# Mutational analysis of a minibinder against an Aureimonas ureilytica nuclease

The target is a nuclease from Aureimonas ureilytica, or possibly one domain of it. The site spans a helix, several strands and neighbouring loops, mixing exposed hydrophobic side chains with many arginines and lysines.

Target sequence: MLATVTAQAVAAPTTGRVAWVIDGDTFRLASGERIRLAGIDAPESRKDQARCAEEIALGRDATRRAIELLKNQVVTFERVGRSYERTVARVTLNGRDVGQQFIAEGIARPWPPHRPKPDWCSGAVAPSE

Starting 63-residue binder: QEDDFDEHIRIYELVVAYLNNGGDPAEIEQLPPEVRAYLKEYLQNARENRREERDEEDEEEEQ

Co-folded model of the target and the binder:
Amino acid sequence: MLATVTAQAVAAPTTGRVAWVIDGDTFRLASGERIRLAGIDAPESRKDQARCAEEIALGRDATRRAIELLKNQVVTFERVGRSYERTVARVTLNGRDVGQQFIAEGIARPWPPHRPKPDWCSGAVAPSE
Amino acid sequence: QEDDFDEHIRIYELVVAYLNNGGDPAEIEQLPPEVRAYLKEYLQNARENRREERDEEDEEEEQ
Repeated sequence: MLATVTAQAVAAPTTGRVAWVIDGDTFRLASGERIRLAGIDAPESRKDQARCAEEIALGRDATRRAIELLKNQVVTFERVGRSYERTVARVTLNGRDVGQQFIAEGIARPWPPHRPKPDWCSGAVAPSE
Repeated sequence: QEDDFDEHIRIYELVVAYLNNGGDPAEIEQLPPEVRAYLKEYLQNARENRREERDEEDEEEEQ
């Protein structure tokens, strides 16, 4: 039985055009494949998922930036896992890792496997505390 | 194509504003077609994010 990985390009296509950005760490390729950026977390834009107003504002900034950077660009990516119906991948654009670029810009934070999700509300006022 | 990502940002902002102002996802048919498509993808992605977070929290029971 052969592994699912082959020496042929057909088994693991590594390029694709970004057709639709969904949020700061997830986008859909023109092929229909949805990519979740590996090892990072972007803040949430929805009130019922974000933990504070600051996170909502950061999430909107992150999504806007991801659209500006990625929309209609051809990216290189390496599939490293699955997140439900999404492919987890390391993504490169113009020789730069997109996830690391987002971390450097402050619109994403590292979230390695088996670690708690980053808290985008550090320093936020919490009356119950 | 600059007109493409400006429209994409507009659709994103419309969807987030709709949901954040109490918009009912069950009334999705009243939205323009491109906005409806984006809303469906956005909600599916949000469910998957919530499952990711819950899976990691289950591994962090010792808190």

Every structure and effect on binding here is a computed estimate, not a measurement. Each round mutates the parent, the best design so far, and is compared with it. Mutated residues belong to the binder, and their contact partners to the target.

## Round 1

E48Y replaces a glutamate that forms salt bridges with the target's Arg34 and Arg86. E53G removes packing against Lys117, and E59Q alters a residue grazing His114. Predicted binding is unchanged, and the parent stays. Tyr48 lies against target residues Tyr84, Glu85 and Arg86, perhaps offsetting the lost ion pairs, while Gly53 and Gln59 make little or no contact.

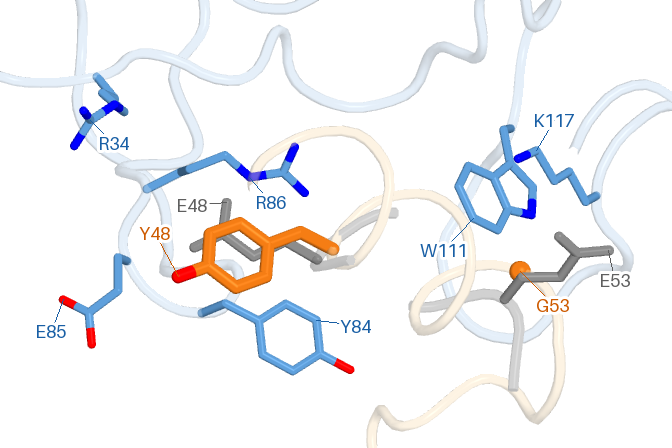
E48Y and E53G near target Arg34, Tyr84, Arg86 and Lys117, with old side chains gray, new ones orange and target residues blue. Only one of the repeated predictions is pictured each time, with dashes for its possible hydrogen bonds; the description keeps to bonds found in a majority of the models.

## Round 2

Y42R replaces a ring resting on the target's Arg46, E56R changes a contact with Trp111 and His114, and E59Q recurs. The variant is predicted to destabilize the complex severely and is discarded. No reliable pose emerges. The added arginines are plausibly repelled by this basic surface.

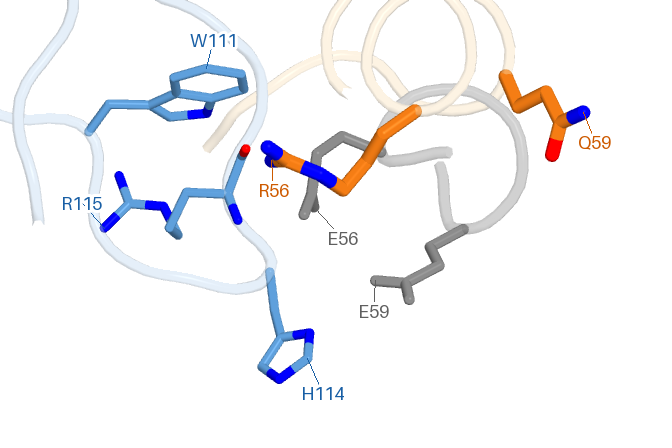
E56R and E59Q, overlaid on the parent's pose, near target Trp111, His114 and Arg115.

## Round 3

I11R changes a marginal neighbour of the target's Trp20, N45Q lengthens an amide hydrogen-bonded to Asp23 and Arg86, and E48R reverses the charge facing Arg34 and Arg86. A large predicted loss follows, so the parent stands. The binder cannot be placed with confidence. Repulsion at position 48 is a reasonable suspect, though not isolated.

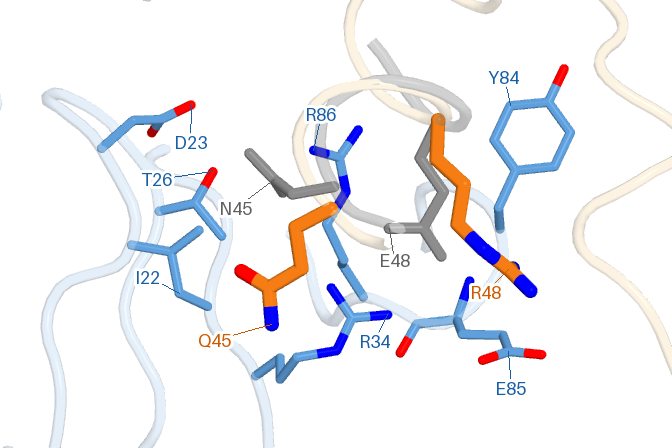
N45Q and E48R, overlaid on the parent's pose, near target Asp23, Arg34 and Arg86.

## Round 4

E41L removes a salt bridge with the target's Arg28, Y42D replaces the ring on Arg46, and E48W puts an indole where the glutamate meets Arg34 and Arg86. Predicted binding is sharply reduced, and the variant is dropped. With no dependable pose, lost packing, lost ion pairs and added bulk all remain possible causes.

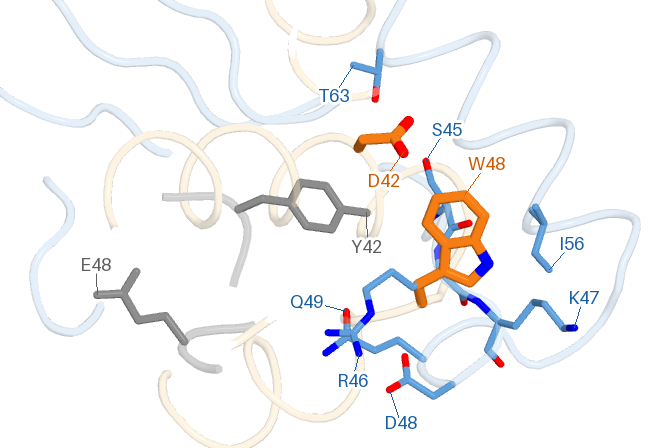
E48W and Y42D, overlaid on the parent's pose, with target Ser45, Arg46 and Lys47.

## Round 5

E41L, E48A and E52F remove glutamates paired with the target's Arg28, Arg34, Arg36 and Arg86. The variant performs like the parent in silico and is not kept. Leu41 packs against Trp20 and Arg28, Ala48 against Arg86, and Phe52 against Ser83 and Trp111. Nonpolar contact apparently can substitute for these salt bridges, making E41L a less likely culprit in round 4.

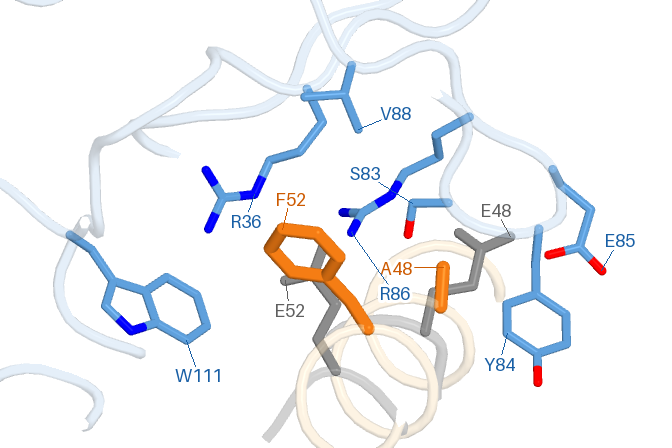
E52F and E48A near target Arg36, Ser83, Arg86 and Trp111.

## Round 6

F5V shrinks a residue lying on the target's Glu68 and Lys71. H8Q changes one that touches Trp20, Val21 and Ile67 and hydrogen-bonds to the Val21 backbone, while R51K alters a contact with Tyr84. Together they are predicted to stabilize the complex, and this becomes the parent. Val5 additionally reaches Ile67, and Gln8 and Lys51 preserve their predecessors' contacts. The first helix may sit more comfortably, although no single mutation can be credited.

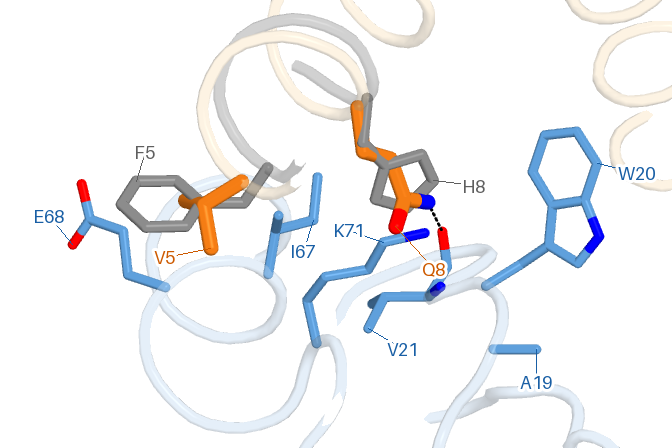
H8Q and F5V near target Trp20, Val21, Ile67, Glu68 and Lys71.

## Round 7

K51L and E53D change residues resting on the target's Tyr84 and Lys117, respectively. Predicted binding holds level, and neither is retained. Leu51 still packs against Tyr84 and adds a backbone hydrogen bond, while Asp53 pairs with Lys117. Both positions seem permissive.

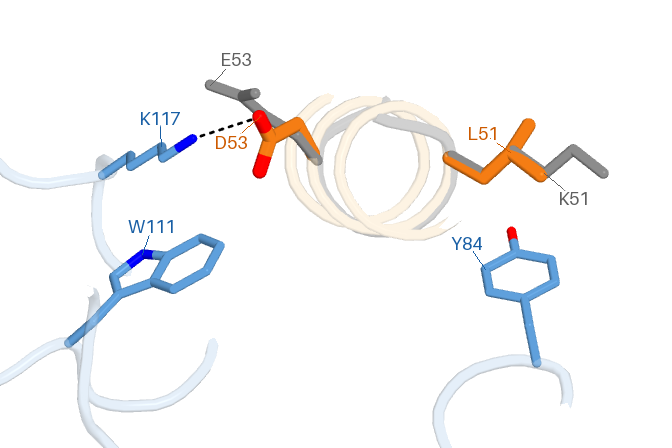
E53D and K51L near target Tyr84, Trp111 and Lys117.

## Round 8

V5I enlarges the residue against the target's Ile67, Glu68 and Lys71, L19I alters one brushing Arg46, and E52A removes salt bridges to Arg36 and Arg86. There is no predicted gain or loss, so the parent remains. Ile5 loses Ile67, Ile19 meets Arg46, and Ala52 touches Tyr84. Again, the charge at position 52 appears dispensable.

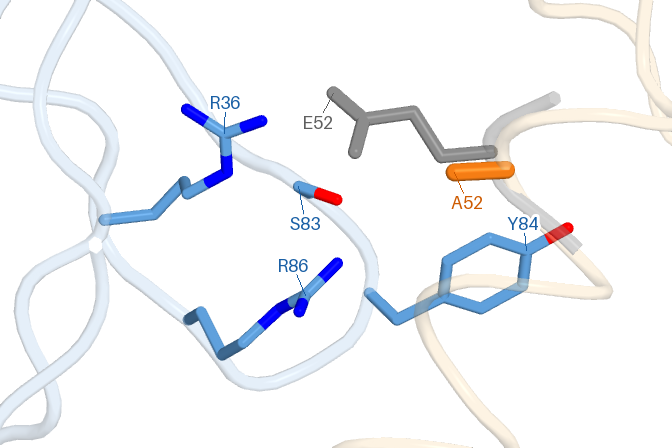
E52A near target Arg36, Ser83, Tyr84 and Arg86.

## Round 9

D4Y, N45Y and N49Y replace hydrogen-bonding partners of the target's Asn72, of Asp23 and Arg86, and of Arg86, respectively. The combination is predicted to impair binding and is set aside. Tyr4 moves to Lys71 and Tyr49 merely packs against Arg86. Tyr45 bonds to Arg34, Glu85 and Arg86 but loses Asp23. The rings probably crowd a compact polar network, since the binder's Glu48 also loses contacts.

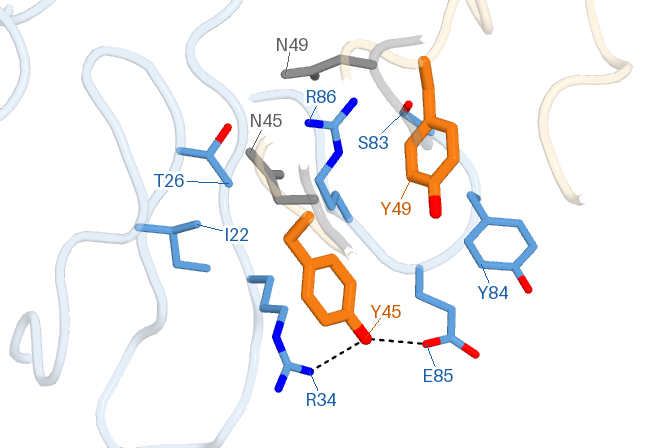
N45Y and N49Y near target Ile22, Arg34, Glu85 and Arg86.

## Round 10

Y12M replaces a ring that hydrogen-bonds to the target's Ser45 and lies on Arg60 and Thr63. D55V removes a hydrogen bond to Tyr84, and E56M changes a residue now only skimming Trp111, His114 and Arg115. Predicted binding is essentially unchanged, leaving the parent in place. Val55 scarcely reaches Tyr84, but Met12 packs against Thr63 and Arg64, and Met56 against Trp111 and His114, possibly compensating.

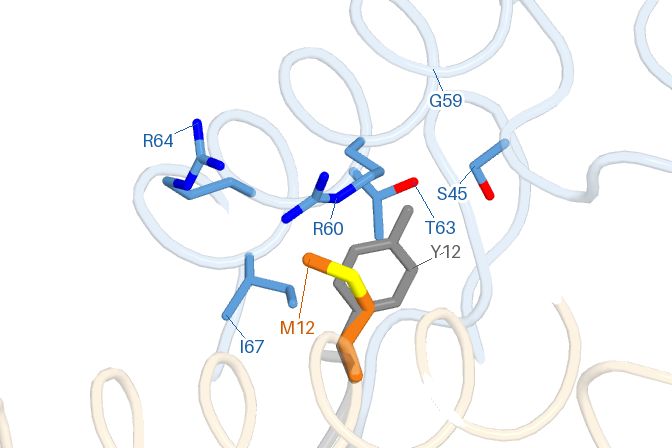
Y12M near target Ser45, Arg60, Thr63 and Arg64.

## Round 11

A46G removes a methyl group from a residue just touching the target's Gln49, and D58P changes a loop residue with no persistent partner. The variant outperforms the parent in silico and replaces it. The Gly46 backbone hydrogen-bonds to Gln49, and Pro58 packs against Pro116. A closer backbone approach, a stiffer tail, or both could account for this.

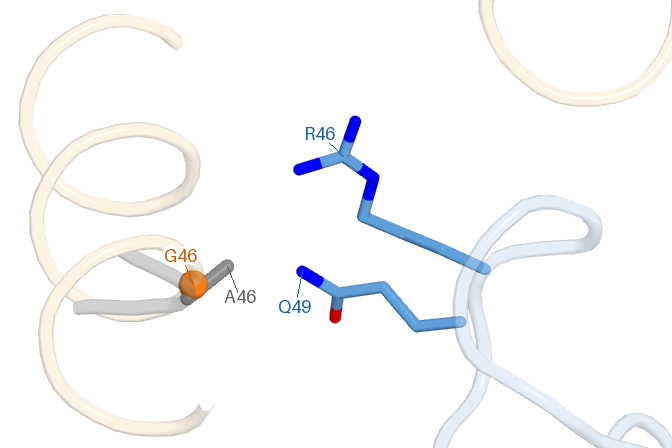
A46G near target Arg46 and Gln49.

## Round 12

D3V and E62Q change residues without lasting contacts, while N45E charges the amide bonded to the target's Asp23 and Arg86. The predicted effect is neutral, and the parent is kept. Val3 reaches Trp20, Lys71 and Asn72, and Gln62 stays free. Glu45 pairs with Arg34 and Arg86, but its bond to Asp23 and several others disappear, suggesting an even trade.

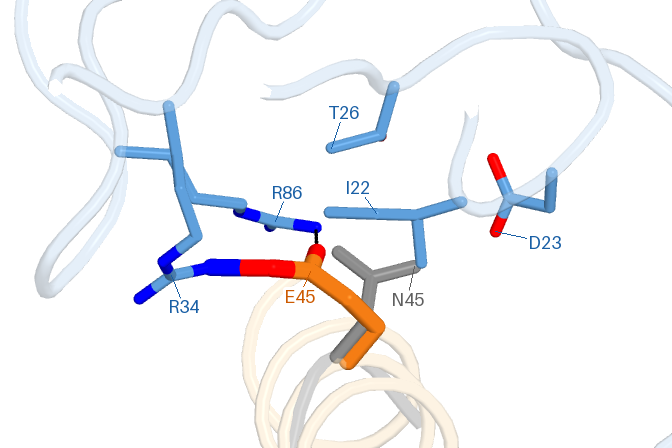
N45E near target Asp23, Arg34 and Arg86.

## Round 13

V16K changes a contact with the target's Ser45, E41K reverses the charge paired with Arg28, and E52D shortens the partner of Arg36 and Arg86. The result is a large predicted loss, and all are rejected. Lys16 sits near Arg60 and Lys41 near Arg34, while Asp52 keeps Arg86 but loses Arg36 and Trp111. Because position 52 tolerates alanine and phenylalanine, repulsion of the lysines is the likelier explanation.

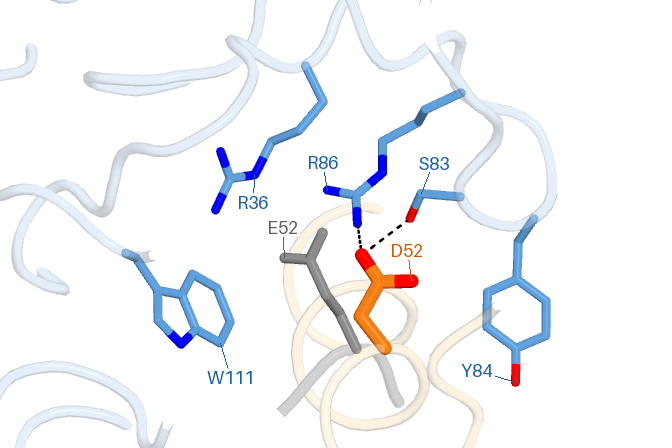
E52D near target Arg36, Ser83, Arg86 and Trp111.

## Round 14

N45E again replaces the amide bonded to the target's Asp23 and Arg86, now with E48D, which shortens the partner of Arg34 and Arg86. This pair underperforms in silico and is not adopted. Glu45 pairs with both arginines, whereas Asp48 loses the Arg86 salt bridge and the bond to the Glu85 backbone. Tyrosine and alanine are tolerated without those interactions, so the neighbouring carboxylates may instead interfere with each other.

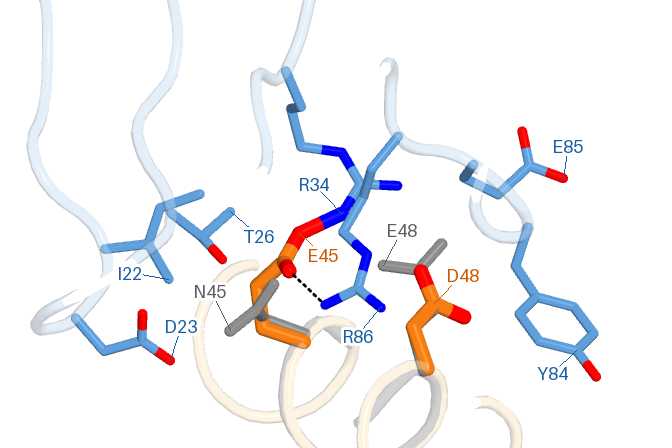
N45E and E48D near target Asp23, Arg34, Glu85 and Arg86.

## Round 15

G46S adds a side chain where the backbone bonds to the target's Gln49, and K51D reverses a charge beside Tyr84. Predicted binding is unaffected, and the parent continues. Both contacts persist, suggesting that position 46 accepts serine and that charge matters little at 51.

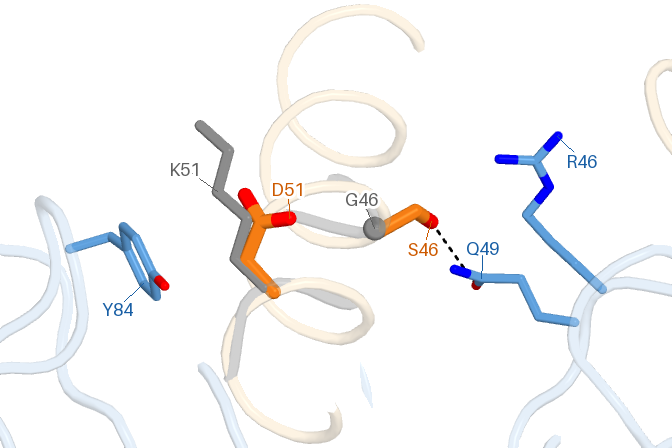
G46S and K51D near target Arg46, Gln49 and Tyr84.

## Round 16

Y38F removes the hydroxyl from a residue that packs against the target's Trp20 and Ile22 and bonds to the Val21 and Ile22 backbone. Y42F does likewise beside Arg46, and E62Q alters the unengaged tail. Predicted binding is improved, giving a new parent. Both rings keep their packing, and the binder's Tyr12 gains a hydrogen bond to Thr63. The hydroxyls may cost more to bury than they return, though the contacts do not settle this.

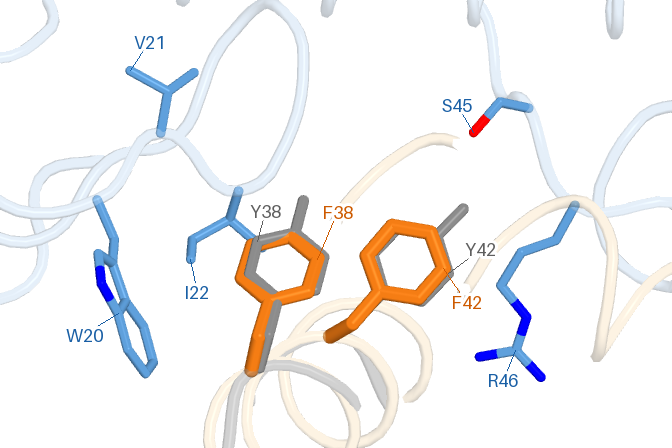
Y38F and Y42F near target Trp20, Val21, Ile22 and Arg46.

## Round 17

V5W enlarges the residue on the target's Glu68 and Lys71, Q8V replaces the amide bonded to the Val21 backbone, and E53Y removes a salt bridge with the target's Arg51. These mutations are predicted to destabilize the complex strongly and are discarded. Trp5 adds Ile67 and Tyr53 meets Glu44, Trp111 and Lys117, but Val8 loses Trp20 and Val21 entirely. That lost anchor may be responsible, possibly compounded by the added bulk.

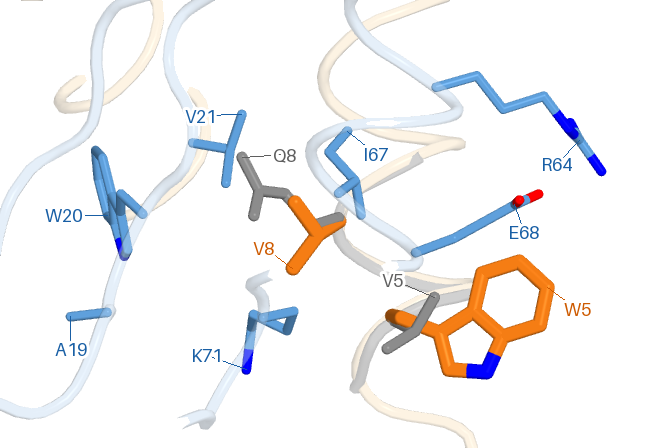
Q8V and V5W near target Trp20, Val21, Ile67 and Lys71.

## What the predictions favor

The best design comes from round 16 and carries F5V, H8Q, Y38F, Y42F, A46G, R51K, D58P and E62Q. It far outperforms the starting binder in silico, with a confidently modelled interface.

Final sequence: QEDDVDEQIRIYELVVAYLNNGGDPAEIEQLPPEVRAFLKEFLQNGRENRKEERDEEPEEEQQ

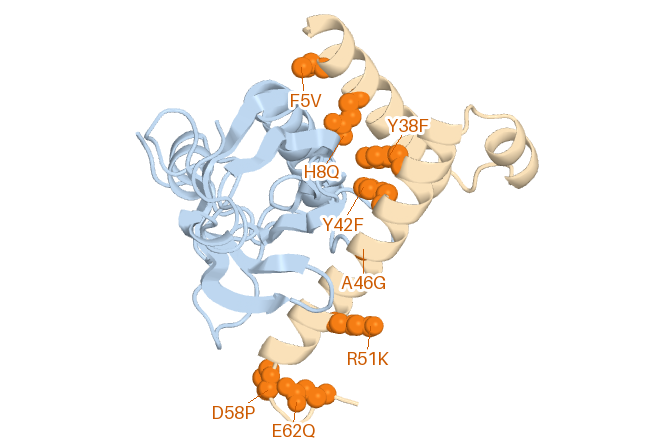
The final complex, with the target pale blue, the binder pale orange and side chains differing from the start as orange spheres.

On the binder's first helix, the predictions favor a modest aliphatic residue at position 5 and a hydrogen-bonding side chain such as glutamine at 8, reaching the target's Val21 backbone. The binder's Ile9, Tyr12 and Val16 cover the target helix, while its untested Asn20 bonds to the backbone of target Ser45 and Lys47.

On the third helix, they favor phenylalanine at 38 against the target's Trp20 and Ile22, phenylalanine at 42 against Arg46, and glycine or serine at 46. Compact polar residues at 45 and 49 suit the surroundings of target Asp23 and Arg86. Glutamates at 41, 48 and 52 complement the target's arginines, although some nonpolar replacements fare equally well. Position 51 is tolerant, and proline at 58 accompanies a predicted gain.

The main thing to avoid is new positive charge facing the target's basic residues. Paired tyrosines at 45 and 49, glutamate at 45 beside aspartate at 48, and loss of the hydrogen bond at 8 also accompany predicted losses. Because mutations always come in groups, each of these assignments remains an inference.